Student: What is the target, and where is the site?

Tutor: It is a tetratricopeptide repeat protein from Cytophagales, possibly a single domain of it. The site is a surface of helices and their adjoining loops. All the structures and outcomes here are predicted by computation, and none has been checked by experiment.

Student: The target sequence is: MSAIQELDDNTHQQIARRSAAGNEYMEQGNYVSAIDEFRAAFKLVPEPYQDSDASLGLLASLGEAYYFTGEYLHAHAALAKAMHVPGAIGTPHIHLRLGEVQFELGNTQRAADELLRAYMGGGEEIFEGEDEKYFAFLKRNAVL

The starting design, a 64-residue minibinder, is: MITIKGRKFEVVKKEPGYVTAEDEDGDAAFFDPIDDDDWFLVDGYDIFRLTDDEVDEVLSADFN

Co-folded model of the target and the binder:
């Protein structure tokens, strides 16, 4: 069992500021700048990153931003790193995004597994607003 | 065929900045990481940093 390490106040404030900036860029559709801010924030997280409160949100946001730029290998790496942080496995939105990323990479079995995990935790509603192809794919590859 | 971290992979695709390979159970990616020039084996949730020798092996492998 590992302990969560607390960040010092200055580092915590810098991470929060860059995360907020990244989120504003996401809202503007400026995913390249969002990635820059989230990467800069994650570089401030001390090793092992799995022990820091900030890691899950930053890695999920990076995965999402990379997904929107179509950089699916980078999205996969960010989301895989996220899965090693306590609380990540079983979070429906993270499984949804990773499943979509795996779909785009052509990793059919992994895509089906992750999308099913998202569905089991978030129901059909988690697919609202997503490209219809992902839920259609899940229905073809799993018994719901 | 290459051997990375004791696992055997067949290289499937080479692009600038990444290589895709498959083992007997599924796909794995070897690519430039999020914020460094380091390469990682990424396979499902597994992430392992590659050594320089492992990178050389990945980059020198042939594919068909």
């Amino acid at each position: 069992m590992s302990a969560i390490q607390e960040l010092d106040d200055n580092t915590h404030q810098q991470i929060a500021r860059r995360s907020a900036a990244g989120n504003e860029y996401m809202e503007q559709g400026n995913y390249v700048s969002a990635i820059d801010e989230f990467r800069a924030a994650f570089k401030l997280v001390p090793e092992p990153y799995q022990d820091s409160d900030a890691s899950l949100g930053l890695l999920a946001s990076l995965g999402e931003a990379y997904y929107f730029t179509g950089e699916y290998l980078h999205a996969h790496a960010a989301l895989a790193k996220a899965m090693h942080v306590p609380g990540a496995i079983g979070t429906p939105h993270i499984h949804l995004r990773l499943g979509e990323v795996q779909f785009e990479l052509g990793n059919t079995q992994r895509a089906a597994d992750e999308l099913l995990r998202a569905y089991m935790g978030g129901g059909e509603e988690i697919f609202e607003g997503e490209d219809e192809k992902y839920f259609a794919f899940l229905k073809r590859n799993a018994v719901l | 065929m290459i051997t990375i971290k004791g696992r055997k992979f067949e290289v499937v695709k080479k692009e600038p900045g990444y290589v895709t390979a498959e083992d007997e159970d599924g796909d794995a990616a070897f690519f430039d990481p999020i914020d460094d020039d380091d390469w990682f084996l990424v396979d499902g949730y597994d992430i392992f940093r590659l050594t320089d020798d492992e990178v050389d092996e990945v980059l020198s492998a042939d594919f068909n």

Trial 1 makes D35→I/F40→R/Y45→I in the binder. D35 grazes target R39 and K43, and F40 grazes target K81. Y45, in a loop, lies against target M83, I89, L98 and E114, and hydrogen-bonds to E114 and, through the backbone, to H84. Does the variant retain, exceed or fall short of the starting design's binding?

Tutor: It is predicted to fall short, with no reliable placement on the target. Losing tyrosine's many contacts is a plausible cause, but the three mutations cannot be separated here.

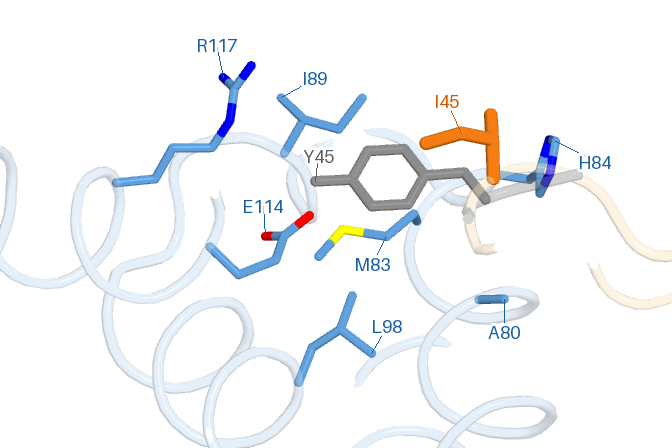
Y45→I is overlaid on the earlier pose near target M83, H84, I89, L98 and E114, with the old side chain gray, the new one orange and target residues blue. These views use one predicted model apiece and draw its polar contacts as dashes; the text goes by what most predictions agree on, which may be fewer bonds.

Student: Trial 2 is D35→A alone, on strand 4, where the aspartate brushes target R39 and K43. Stronger binder, weaker binder or no change?

Tutor: A weaker binder, as modelled, and its position becomes uncertain. Both target neighbors are positively charged, so alanine probably gives up a useful attraction.

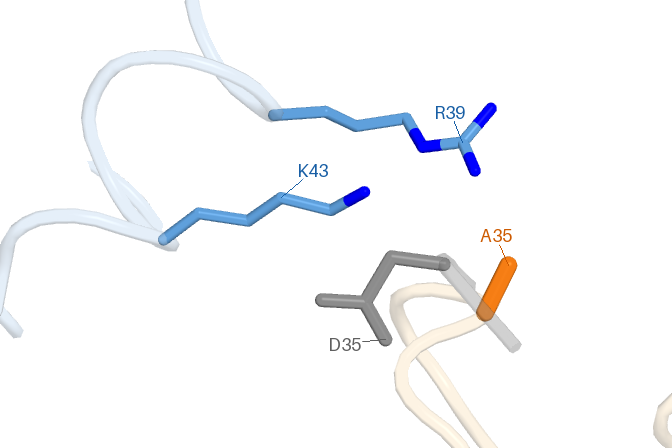
D35→A is shown with target R39 and K43.

Student: Trial 3 puts D35→E beside that same pair. Is it worth pursuing?

Tutor: Not for binding, which is predicted to stay about the same. Glutamate lightly touches target R39 and F42, while binder I34 loses contact with target K81. Taken with alanine, this suggests that negative charge matters more than length. The starting design remains the current lead.

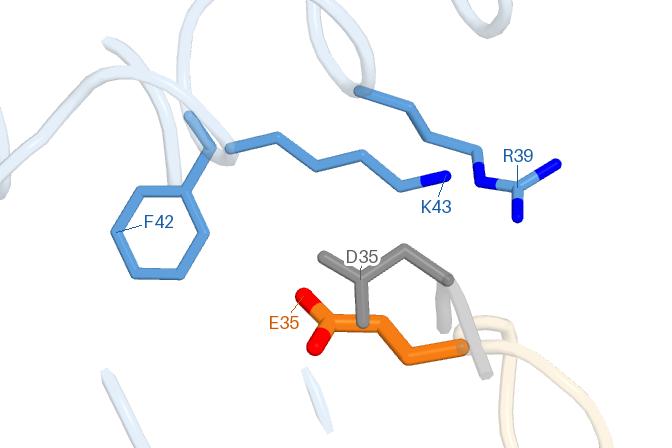
D35→E is shown with target R39, F42 and K43.

Student: Trial 4 is P33→V, at a strand 4 proline that just reaches target H74. Is it likely to gain or lose affinity?

Tutor: It is expected to lose affinity, and no convincing bound arrangement emerges. So faint a contact hardly explains that; proline's rigid ring may help shape the strand.

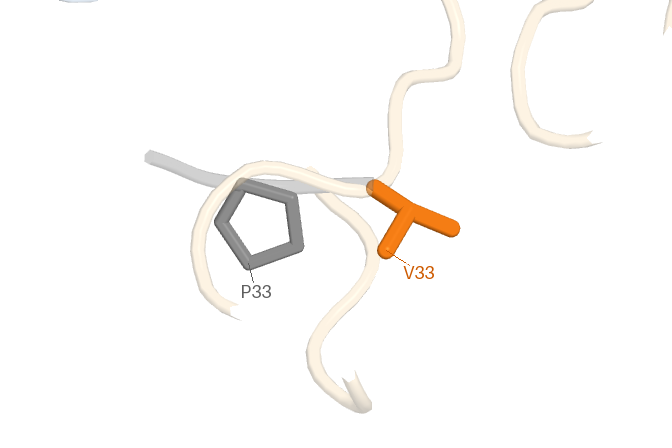
P33→V is overlaid on the earlier pose, with no target residue near enough to draw.

Student: Trial 5 is Y18→K/P33→D/Y45→V. Y18, on strand 3, rests on target L73, P33 skims target H74, and Y45 sits among target M83, I89, L98 and E114. Which way does binding move, if at all?

Tutor: Downward in the prediction, without a dependable pose. Two aromatic rings and a proline disappear together, so any of them could be responsible.

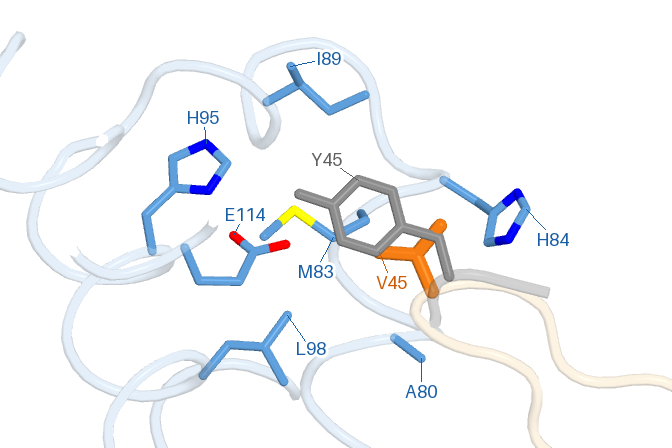
Y45→V is overlaid on the earlier pose near target M83, I89, H95, L98 and E114.

Student: Trial 6 is Y45→E alone, replacing the tyrosine that hydrogen-bonds to target E114. Where does it stand against the current lead?

Tutor: Behind it in predicted binding, with no settled placement. Glutamate would bring negative charge next to target E114 and the nonpolar M83, I89 and L98, probably a poor match for both.

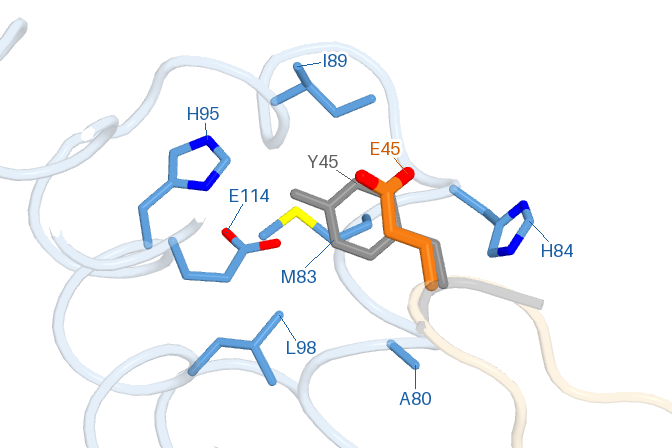
Y45→E is overlaid on the earlier pose near target M83, I89, L98 and E114.

Student: Trial 7 is D32→Y/G44→L/Y45→H. D32, on strand 4, grazes target H74, loop residue G44 makes a backbone hydrogen bond to target H76, and Y45 occupies its patch around target L98. Is binding kept, exceeded or reduced?

Tutor: It is computed to fall short of the current lead, and the binder cannot be placed confidently. Leucine may strain a turn suited to glycine, or histidine may fill tyrosine's space poorly, but neither is isolated.

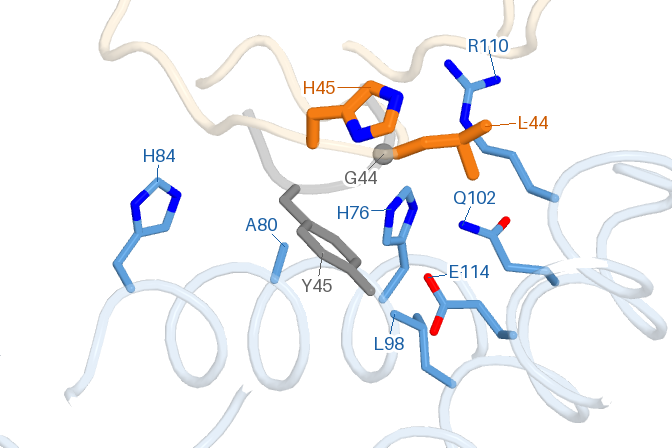
G44→L/Y45→H is overlaid on the earlier pose near target H76, H84, L98, R110 and E114.

Student: Trial 8 is D32→L alone, at the aspartate skimming target H74. Which bin: stronger, weaker or unchanged?

Tutor: Stronger, by a large predicted margin, so it becomes the current lead. L32 settles against target L73, and contacts shift elsewhere. Binder F30 now meets L73 too, while target R110 gains a salt bridge from binder D23 and a backbone hydrogen bond from binder A28. Binder F31 leaves target L73 and A77, and binder I34 loses its backbone bond to target R39. Replacing a charge with a nonpolar side chain probably lets strand 4 seat better around L73.

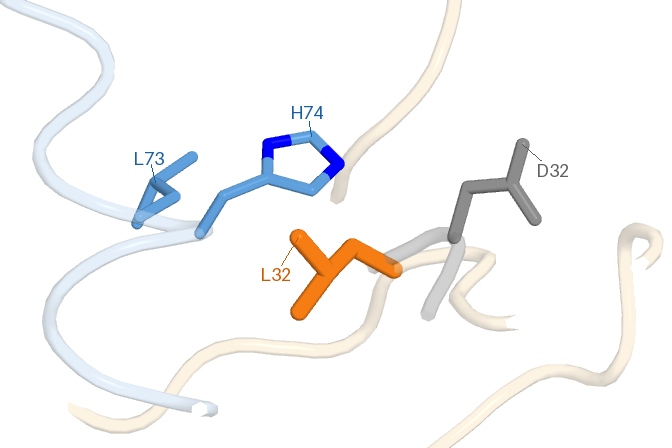
D32→L is shown with target L73 and H74.

Student: Trial 9 adds Y45→L, where tyrosine still contacts target M83, H84, I89, L98 and E114. Is that worth pursuing?

Tutor: No, it is predicted to bind far worse, with no trustworthy pose. Nonpolar character alone seems insufficient, since leucine lacks both the broad ring and the hydroxyl that can reach E114.

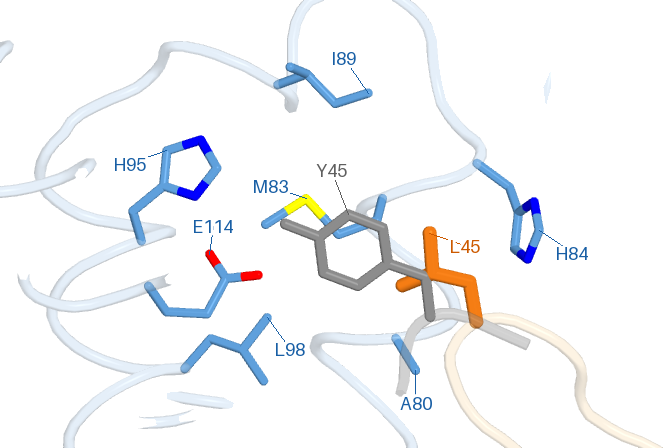
Y45→L is shown with target M83, H84, I89, L98 and E114.

Student: Trial 10 is F40→Y, on strand 5, which has no persistent target contact in the current lead. Should affinity rise or fall?

Tutor: It is predicted to rise, and the mutation joins D32→L in the current lead. Tyrosine makes no lasting contact either, so the contacts do not explain the gain.

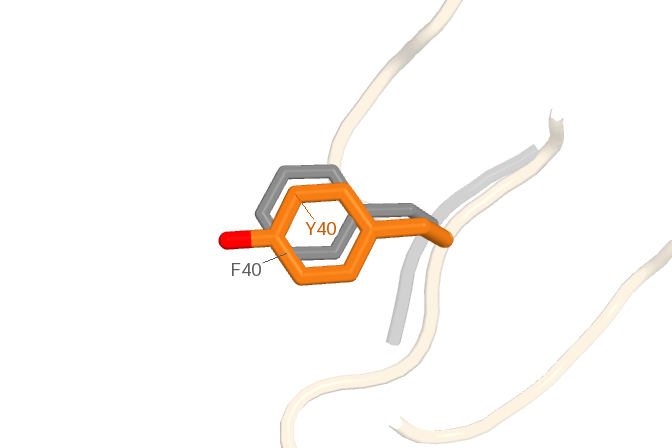
F40→Y is shown with no target residue near enough to draw.

Student: Trial 11 is F30→L. This strand 4 ring presses against target L73, H76 and L105. What is the direction of any change?

Tutor: Steeply downward for modelled binding. Leucine keeps only L73. Binder A28 also loses a backbone hydrogen bond to target N107, and binder I47 loses contact with target A77. The larger ring seems needed to span this patch.

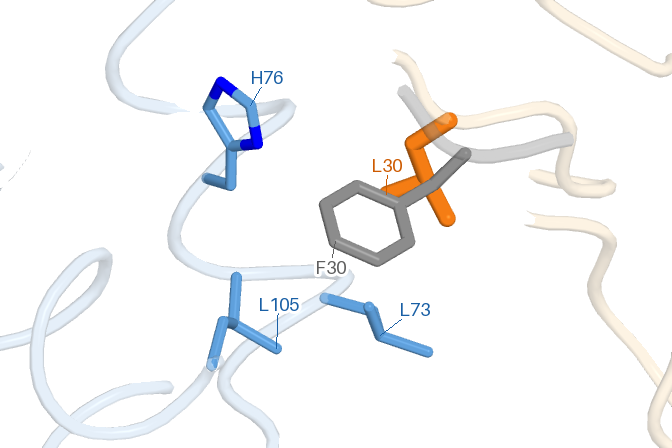
F30→L is shown with target L73, H76 and L105.

Student: Trial 12 is D36→N, in a loop that brushes target K43. Where does it place relative to the current lead?

Tutor: Far behind in predicted binding. Asparagine still brushes K43; binder D35 gains a backbone hydrogen bond to target R39, and binder A28 loses its bond to target N107. Removing negative charge near lysine may be the cost, though such light contact does not explain its size.

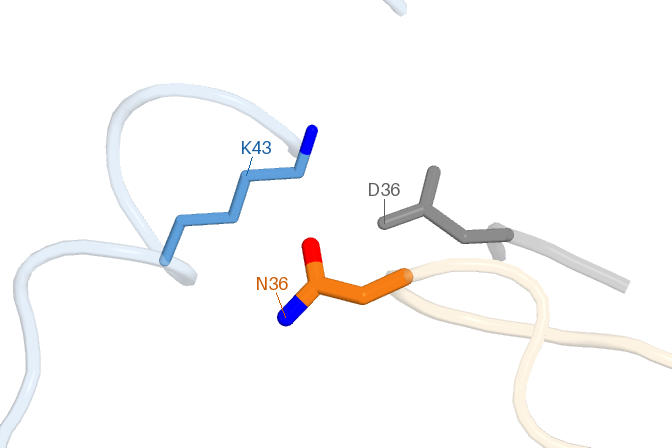
D36→N is shown with target K43.

Student: Trial 13 is Y18→F, at the ring resting on target L73. Does it match, exceed or fall short of the current lead?

Tutor: It roughly matches it in computed binding. Phenylalanine still rests on L73, suggesting the hydroxyl is dispensable. The current lead keeps Y18.

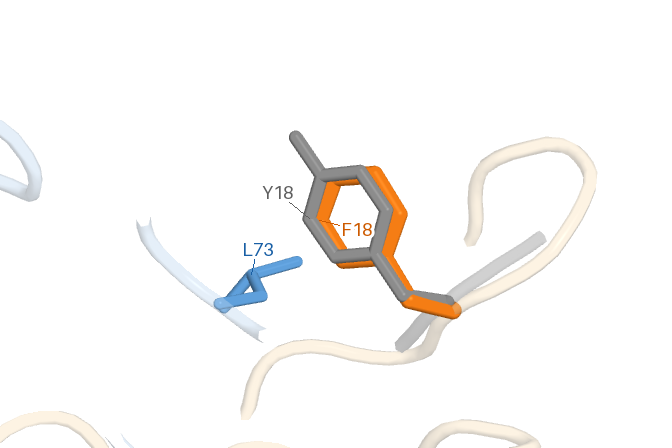
Y18→F is shown with target L73.

Student: Trial 14 is V12→T/A28→I/I47→Y. V12, on strand 2, has no regular target contact. A28, on strand 4, touches target N107 and makes backbone hydrogen bonds to it and R110. I47, on strand 6, lies against target A77 and K81. Stronger, weaker or no change?

Tutor: Stronger, as predicted, and all three enter the current lead. T12 still has no regular contact, I28 keeps both N107 interactions without the R110 bond, and Y47 keeps A77 and K81. The larger side chains may cover their patches more fully, but no single mutation can take the credit.

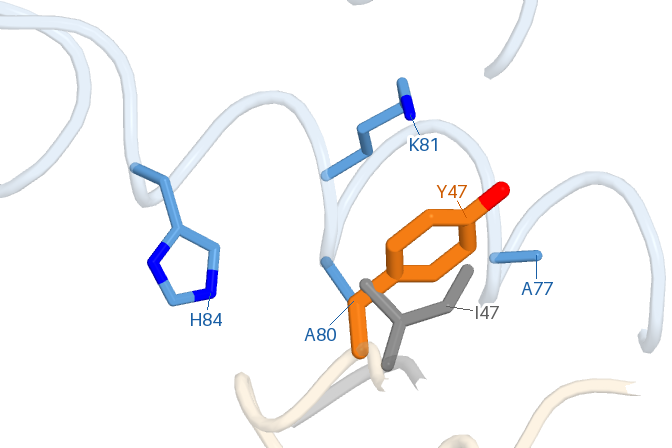
I47→Y is shown with target A77, A80, K81 and H84.

Student: Trial 15 is D23→N, on strand 3, where aspartate forms a salt bridge with target R110. Is it worth taking further?

Tutor: Not for binding, which is modelled as about unchanged, so D23 stays. Asparagine only grazes R110. Other acidic binder residues near that arginine may make this bridge dispensable.

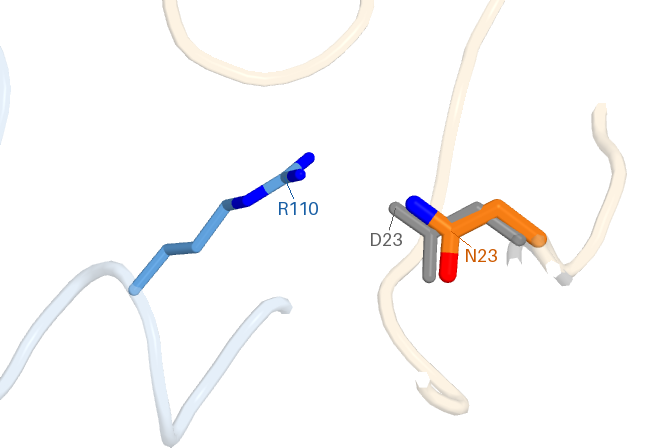
D23→N is shown with target R110.

Student: Trial 16 is D62→E, at a loop position without stable target contact. Is a gain or loss of affinity likely?

Tutor: Likely neither; predicted affinity holds, and D62 stays. Glutamate finds no stable contact either, and keeping the charge presumably changes little.

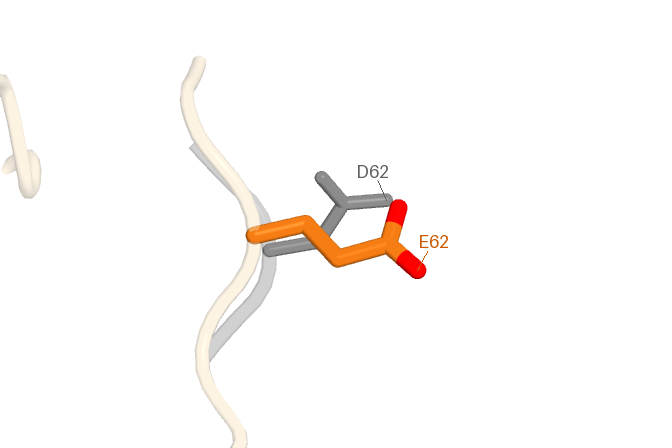
D62→E is shown with no target residue near enough to draw.

Student: Which design is best overall?

Tutor: The one from trial 14, carrying V12→T/A28→I/D32→L/F40→Y/I47→Y. It is predicted to bind far better than the start, with a confidently modelled interface. Its sequence is: MITIKGRKFEVTKKEPGYVTAEDEDGDIAFFLPIDDDDWYLVDGYDYFRLTDDEVDEVLSADFN

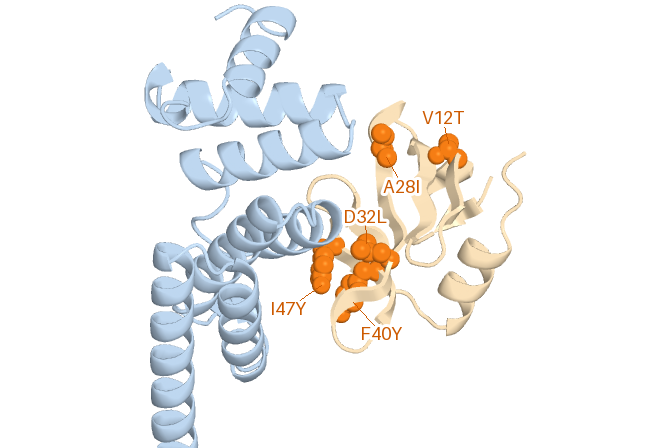
The whole final complex shows the target in pale blue and the binder in pale orange, with side chains that differ from the start as orange spheres.

Student: What does this target want from a binder?

Tutor: The predictions favor nonpolar cover for target L73, supplied by leucine at binder position 32, phenylalanine at 30 and either tyrosine or phenylalanine at 18. They favor tyrosine at 45, lying against target M83, I89 and L98 and hydrogen-bonding to H84, H95 and E114. Binder V42 and Y47 together cover target H76, A77 and K81, while binder G44 and I28 make backbone bonds to target H76 and N107, although none of these four is varied alone. Tyrosine at 40 helps for unclear reasons.

Around that core, they favor acidic side chains at binder 35 and 36, near target R39 and K43; D35 forms a salt bridge with R39 in the best design. Binder D23, D27 and D43 pair with target R110, though the charge at 23 appears optional. The changes to avoid are replacing Y45, shrinking F30, swapping P33 for valine and neutralizing D35 or D36.